The target was the large ribosomal subunit protein eL31 from an archaeon of the Thermoproteota, or possibly one domain of it; in the cell, eL31 is a component of the ribosome. The binder was a nanobody of 114 residues. Structures and outcomes alike were computed by a model, not measured, so whether any of these designs really binds is unknown.

Target sequence: MSVVAKIVREFVFRIGTTVRVKYPRKKRAARTAKLIKERVKRHMKLDEAVKVIMHPELNALIWSRGAENPPRTIKVRAEYDEEEGLVKILPAH

The site combined two kinds of surface. One helical stretch was rich in positive charge (K26, K27, K34 and K37, with R31 and the small A30 among them). A second ran through P56, E57, N59, A60 and W63, offering mostly nonpolar surface with a few polar groups. Beside them lay strand residues I53, M54, L86 and K88, and loop residues H55 and A67. Residues were numbered sequentially along each chain, so the nanobody numbers follow no antibody scheme.

Starting nanobody sequence: QVQLQESGGGLVQAGGSLRLSCAASGSNWPRVYEGWYRQAPGKQREFVAISNDKWVWWAGSVKGRFTISRDNAKNTVYLQMNSLEPEDTAVYYCNVNDETDFYWGQGTQVTVSA

In silico complex, binder last:
Amino acid sequence: MSVVAKIVREFVFRIGTTVRVKYPRKKRAARTAKLIKERVKRHMKLDEAVKVIMHPELNALIWSRGAENPPRTIKVRAEYDEEEGLVKILPAH
Amino acid sequence: QVQLQESGGGLVQAGGSLRLSCAASGSNWPRVYEGWYRQAPGKQREFVAISNDKWVWWAGSVKGRFTISRDNAKNTVYLQMNSLEPEDTAVYYCNVNDETDFYWGQGTQVTVSA
Repeated sequence: MSVVAKIVREFVFRIGTTVRVKYPRKKRAARTAKLIKERVKRHMKLDEAVKVIMHPELNALIWSRGAENPPRTIKVRAEYDEEEGLVKILPAH
Repeated sequence: QVQLQESGGGLVQAGGSLRLSCAASGSNWPRVYEGWYRQAPGKQREFVAISNDKWVWWAGSVKGRFTISRDNAKNTVYLQMNSLEPEDTAVYYCNVNDETDFYWGQGTQVTVSA
């Protein structure tokens, strides 16, 4: 079997204002998670069948201060495994 | 309508171990992330460990000492805590979320004496 290299991209999303203006306070973290996944999929031009899954580290970062107080700016690393049809999204430094 | 019930807390000497349990009722709700947070007196609630069905992530202060696991048949997640230190004293809360909805348990007290 050949080794399949992952495609890696990094993004900085400045979405705090969008989330806080458009959505109820209790939905802020949920909308943050959704927006990140949508934007990664769009920017990497991924087919609809590709699964986009946040690593638990990113989930903890978004939710650790509760539903109303997600980070306003989030730097992420997206690792796309074409063979699995899967993108893993982690926090970046 | 998810209810979470933590158990397994208590008093333990430094160097000891405890296993916390978090049982979920209302099992039709899909669980995607299961985690543990803790809150010491006078401090904000802080992350301890979290997993989904592929990966696990730990706070640096507990890495190597704590292990998270789950029993899907019982709708239960566990936190095995080894090599406990007095600084681990806190109320431990389990959390379940699916990136849309997010629930806390009532908490279980862990006290580590020197």

The starting nanobody was the first incumbent. The first design carried E99->Y + F102->Y, both in CDR3. E99 had formed a salt bridge with target K37 and packed against M54, while F102 had packed against W63. Predicted binding was greatly reduced, and the incumbent stayed. The model could not place the variant reliably, so its new contacts are unknown. A likely reason is that tyrosine has no negative charge to pair with K37; the share due to F102->Y is unclear.

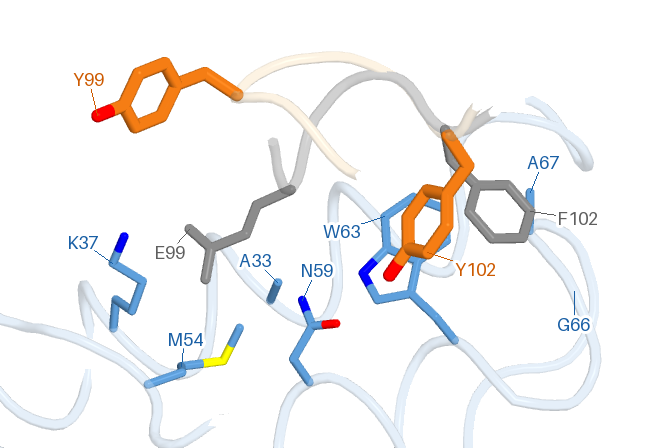
E99->Y and F102->Y near target K37, M54 and W63, with old side chains in gray, new ones in orange and target residues in blue. These views use one predicted model apiece and draw its polar contacts as dashes; only those that persist from model to model count as bonds in the text.

The next design joined S51->A + W55->Y in CDR2. S51 had only grazed target P56, whereas W55 had covered I53, H55, P56, L86 and K88. The pair was predicted to be strongly deleterious and was dropped. No dependable binding arrangement emerged. Tyrosine's smaller ring probably covered less of this broad surface, although the pairing leaves S51->A untested on its own.

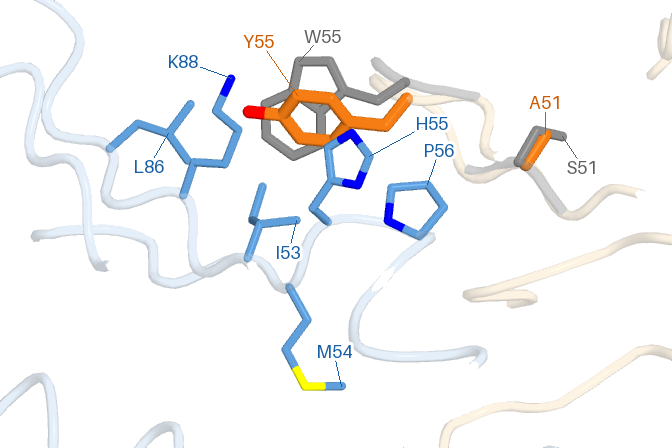
W55->Y and S51->A beside target I53, H55, P56, L86 and K88.

Y33->L + T100->M followed, in CDR1 and CDR3. The side chain of Y33 had hydrogen-bonded to the backbone of target M54 and packed against M54, P56 and N59; T100 had made only slight contact with A30 and W63. This design underperformed the incumbent in silico by a wide margin. Its contacts could not be read with confidence, but leucine cannot form the hydrogen bond that Y33 had made, which may account for much of the loss.

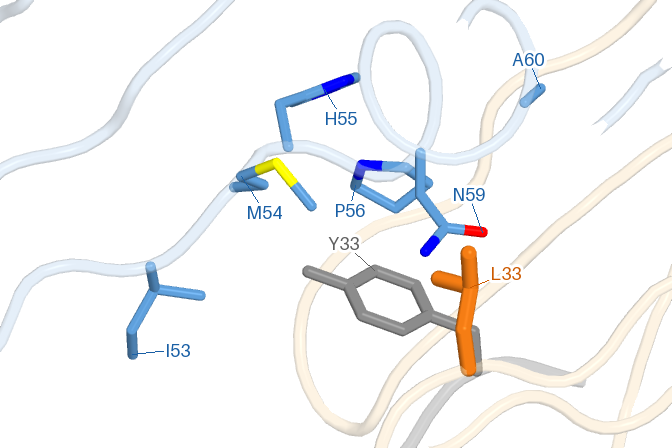
Y33->L near target M54, P56 and N59.

Y33->K + N97->A altered CDR1 and CDR3 again. Y33 had the contacts just described, and N97 had hydrogen-bonded to target N59. Computed binding went down sharply, leaving the incumbent in place. The model gave no trustworthy interface. Lysine lacks tyrosine's aromatic ring, and alanine's side chain cannot hydrogen-bond, so either change could plausibly have cost affinity.

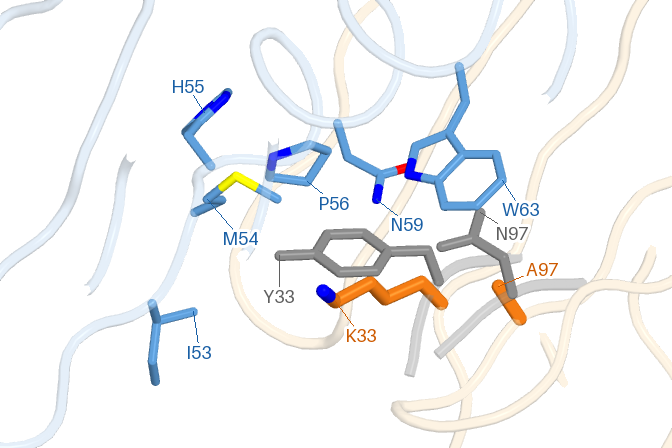
Y33->K and N97->A near target M54, P56 and N59.

Two CDR3 mutations, N97->E + E99->Y, came next. They replaced the residue bonded to target N59 and the one paired with K37. Predicted affinity was much lower, and neither mutation was kept. Again the variant's placement was too uncertain to interpret. The missing negative charge at position 99 is a reasonable suspect, as it was in the first design, but N97->E was also present.

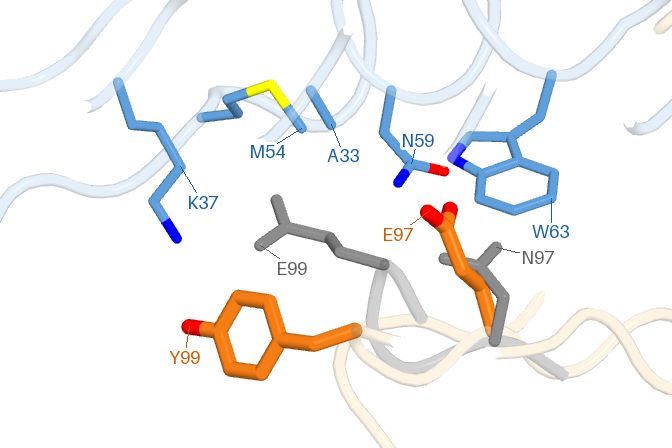
N97->E and E99->Y near target K37, M54 and N59.

I50->L + N97->R paired a CDR2 mutation with one in CDR3. I50 had packed against target P56, N59 and A60, and N97 had bonded to N59. The combination was predicted to be highly deleterious, so the incumbent was unchanged. No reliable contacts were available to explain this. Leucine is as nonpolar as isoleucine, and arginine can still hydrogen-bond, so simple chemistry does not account for so large a fall.

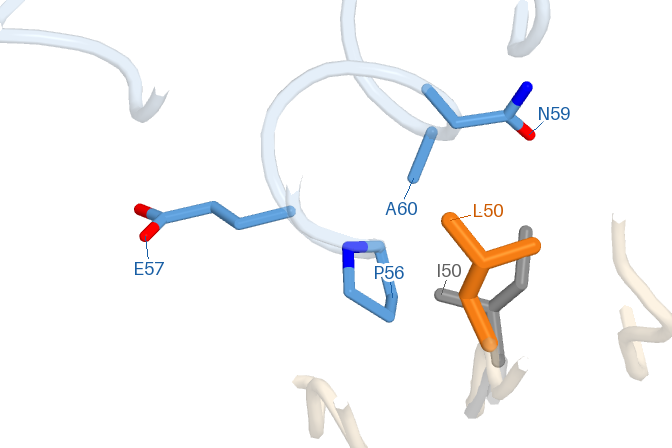
I50->L near target P56, N59 and A60.

Y33->L + N52->D changed two residues whose side chains had both hydrogen-bonded to the backbone of target M54. Y33 had also packed against M54, P56 and N59, and N52 against P56. Predicted binding fell heavily, and the design was set aside. The modelled position was not dependable. Leucine's inability to hydrogen-bond probably mattered, while the effect of the new negative charge at 52 could not be separated.

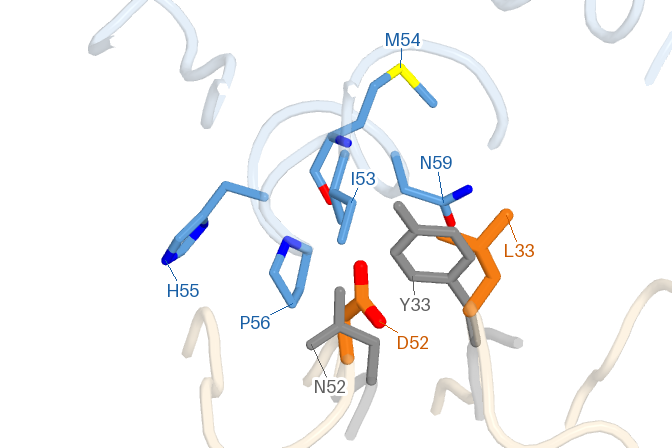
Y33->L and N52->D near target M54, P56 and N59.

In CDR3, N97->Y + T100->G replaced the partner of target N59 and a residue that had lightly touched A30 and W63. The design ranked far below the incumbent in predicted binding. The new contacts could not be established. Tyrosine's large, rigid ring may have fitted poorly where the compact asparagine had met N59, though glycine's added flexibility at 100 is another possibility.

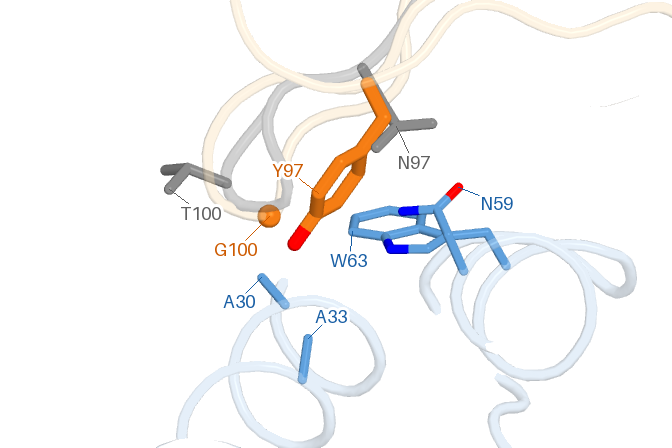
N97->Y and T100->G near target A30, N59 and W63.

Y33->F + N52->Q again altered both side chains that had bonded to the M54 backbone, along with their packing on target P56. In silico, this design was far weaker than the incumbent, which was retained. The model settled on no credible interface. Phenylalanine keeps tyrosine's ring but loses its hydroxyl, so the missing hydrogen bond may have mattered. Glutamine is longer than asparagine, and its separate effect is unknown.

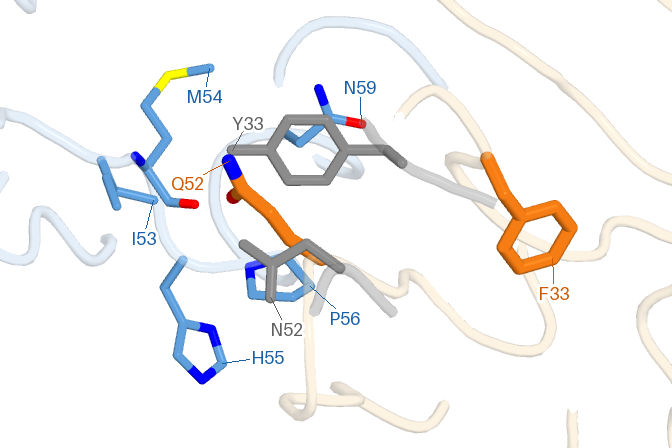
Y33->F and N52->Q near target M54 and P56.

K54->M + N97->Y combined CDR2 and CDR3 mutations. K54 had packed against target I53 and L86, and N97 had bonded to N59. Computed affinity dropped steeply, and both original residues remained. With no firm placement, the new contacts were unknown. The rigid ring at 97 may again have been hard to accommodate; the contribution of K54->M was not isolated.

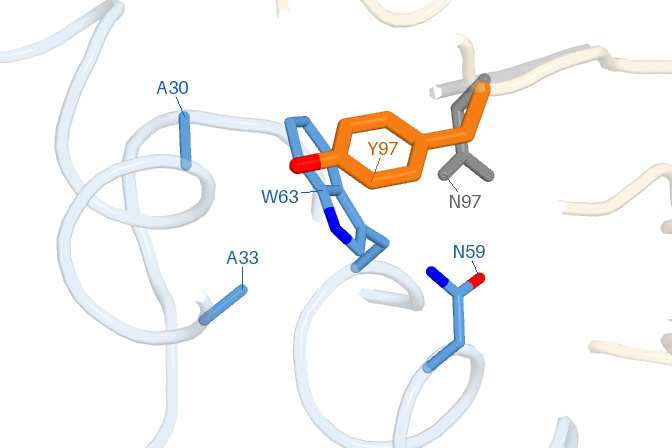
N97->Y near target A30, N59 and W63.

W55->Y + N97->M altered the broad CDR2 contact with target I53, H55, P56, L86 and K88, and the CDR3 bond to N59. The result was another large predicted loss, and the incumbent stood. Its interface could not be modelled with confidence. Tyrosine offers less aromatic surface than tryptophan, and methionine is poorly suited to replacing a polar hydrogen bond, so both changes are plausible causes.

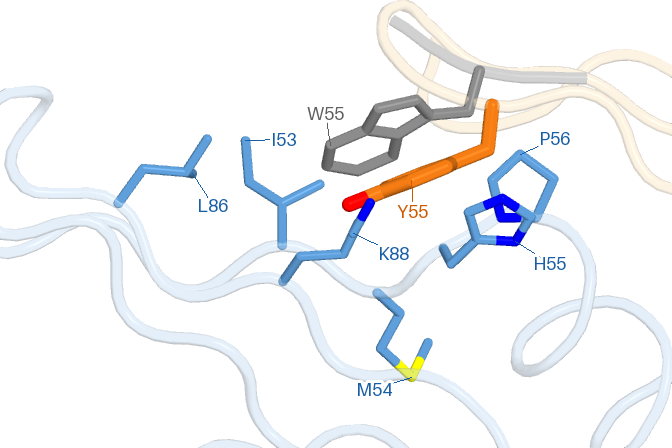
W55->Y near target I53, H55, P56, L86 and K88.

I50->R + D101->E replaced the CDR2 residue packed against target P56, N59 and A60, and a CDR3 residue that had only brushed K27. Predicted binding was severely reduced, and neither mutation was carried forward. No dependable contacts followed. Arginine's charge probably suited the nonpolar surface of P56 and A60 poorly, whereas glutamate at least preserved the negative charge at 101.

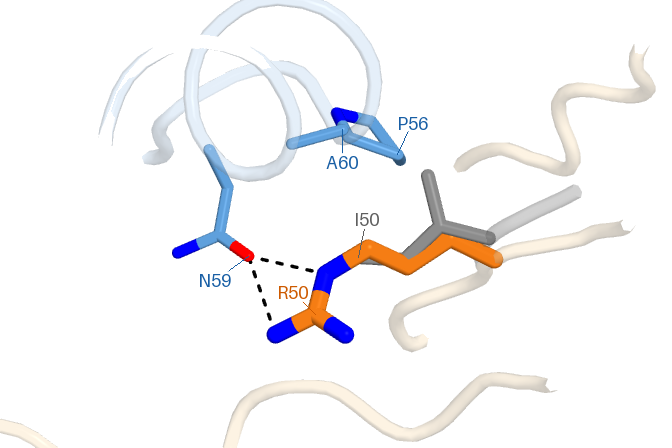
I50->R near target P56, N59 and A60.

W57->Y + N97->R joined CDR2 and CDR3 mutations. W57 had packed against target H55, P56 and E57, while N97 had bonded to N59. This design outperformed the incumbent in silico by a clear margin and replaced it, so Y57 and R97 were carried forward. Y57 kept P56 and E57 but lost H55; R97 kept the bond to N59 and also packed against W63. Arginine's greater length may explain that added contact, but the gain belongs to the pair. R97 had failed alongside L50, so its effect seemed to depend on context.

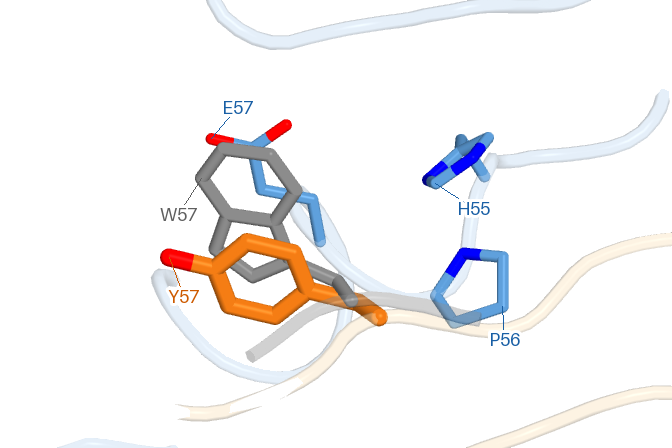
W57->Y near target H55, P56 and E57.

From the new incumbent came Y33->P + W55->R. Y33 was now bonded to the M54 backbone and packed against target P56 and N59; W55 still covered I53, H55, P56, L86 and K88. Predicted affinity was far lower, and the design was discarded. Its placement was unreliable. Arginine would have brought positive charge near K88 in place of a broad aromatic surface, while proline could not supply the hydrogen bond of Y33.

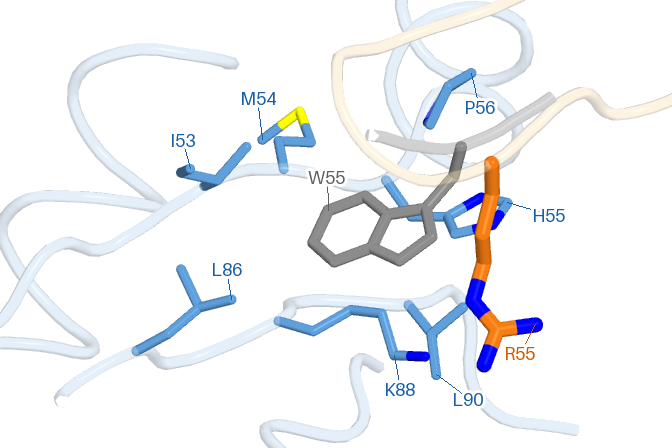
W55->R near target I53, H55, P56, L86 and K88.

I50->L + Y57->F changed two CDR2 residues. I50 had been packing against target P56 and A60, and Y57 against P56 and E57. Predicted binding was greatly improved, making this design the incumbent with L50 and F57 in place. L50 touched P56, N59 and A60, and F57 added A60 to its earlier contacts. Elsewhere, the T100 backbone hydrogen-bonded to K27, and F102 gained A67. Losing tyrosine's hydroxyl may have suited the nonpolar surface at 57, but the two mutations were not separated.

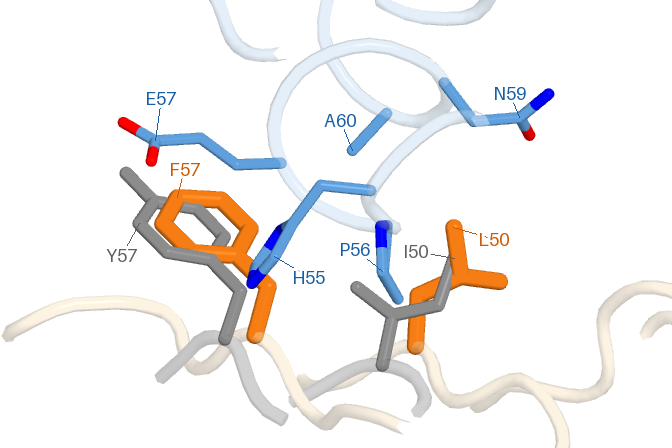
I50->L and Y57->F near target P56, E57, N59 and A60.

Y33->S + F102->W altered CDR1 and CDR3. Y33 had bonded to the M54 backbone and packed against target P56 and N59; F102 had packed against W63 and A67. The pair was predicted to be markedly deleterious, and the incumbent held. No secure interface was modelled. Serine has a hydroxyl but no aromatic ring, so it probably could not replace tyrosine's packing. Whether the larger tryptophan also hurt is unresolved.

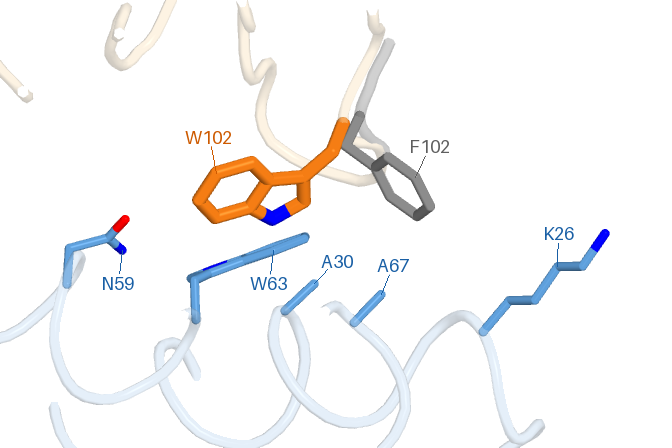
F102->W near target N59, W63 and A67.

N52->F + F57->Y changed two CDR2 residues. N52 had bonded to the M54 backbone and packed against target P56, and F57 had contacted P56, E57 and A60. Computed binding went down by a large amount, so both were rejected. Here the contacts could be read: F52 packed against I53 and P56 but lost the hydrogen bond, Y57 kept all three contacts, and K54 lost I53 and L86. Phenylalanine's nonpolar side chain could not replace asparagine's bond, a probable part of the cost.

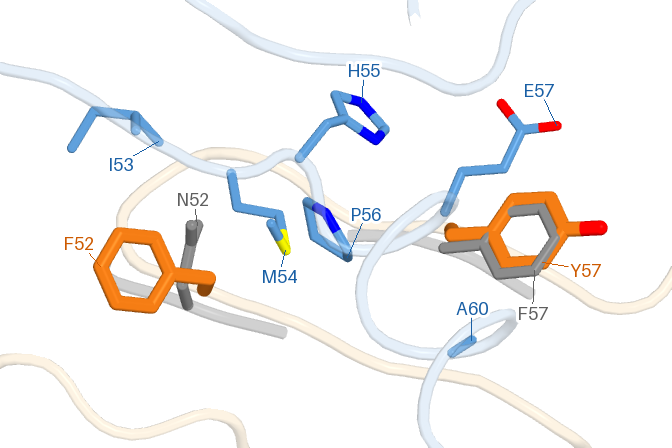
N52->F and F57->Y near target I53, M54, P56, E57 and A60.

The best design overall therefore carried I50->L, W57->F and N97->R relative to the start, and its predicted binding was far better.

Final nanobody sequence: QVQLQESGGGLVQAGGSLRLSCAASGSNWPRVYEGWYRQAPGKQREFVALSNDKWVFWAGSVKGRFTISRDNAKNTVYLQMNSLEPEDTAVYYCNVRDETDFYWGQGTQVTVSA

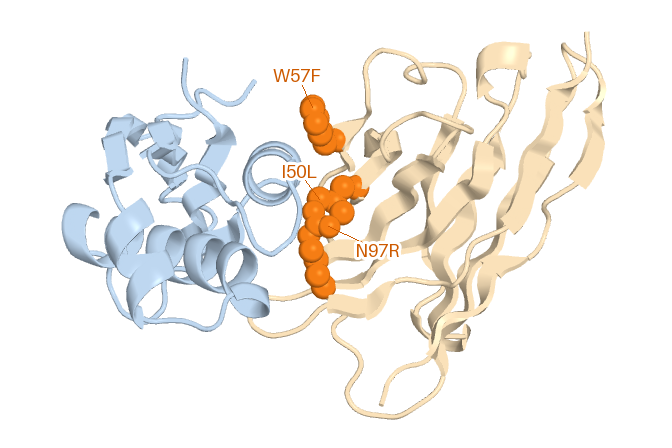
The whole final complex, with the target in pale blue, the binder in pale orange and the side chains that differ from the start as orange spheres.

Overall, the predictions favored a binder that matched each part of this surface with a different chemistry. Against target P56 and A60, they favored nonpolar side chains at binder positions 50 and 57, with leucine and phenylalanine the best pair found. Broad aromatic cover from W55 also appeared valuable; tyrosine and arginine there occurred only in losing designs. At position 33, tyrosine combined a ring with a hydrogen bond to the M54 backbone, and none of its five replacements was retained. N52 supplied a second such bond, and aspartate, glutamine and phenylalanine all accompanied losses.

Toward the lysines, the predictions favored negative charge: E99 paired with K37, and D101 with K27 in the final model. R97 served N59 and W63, but only in a suitable context. F102 was best left as phenylalanine beside W63 and A67. The choices to avoid were removing charge at 99, placing charge at 50, and giving up the polar groups at 33 and 52. Because every design changed two residues at once, these remain cautious lessons about combinations, not proven effects of single mutations.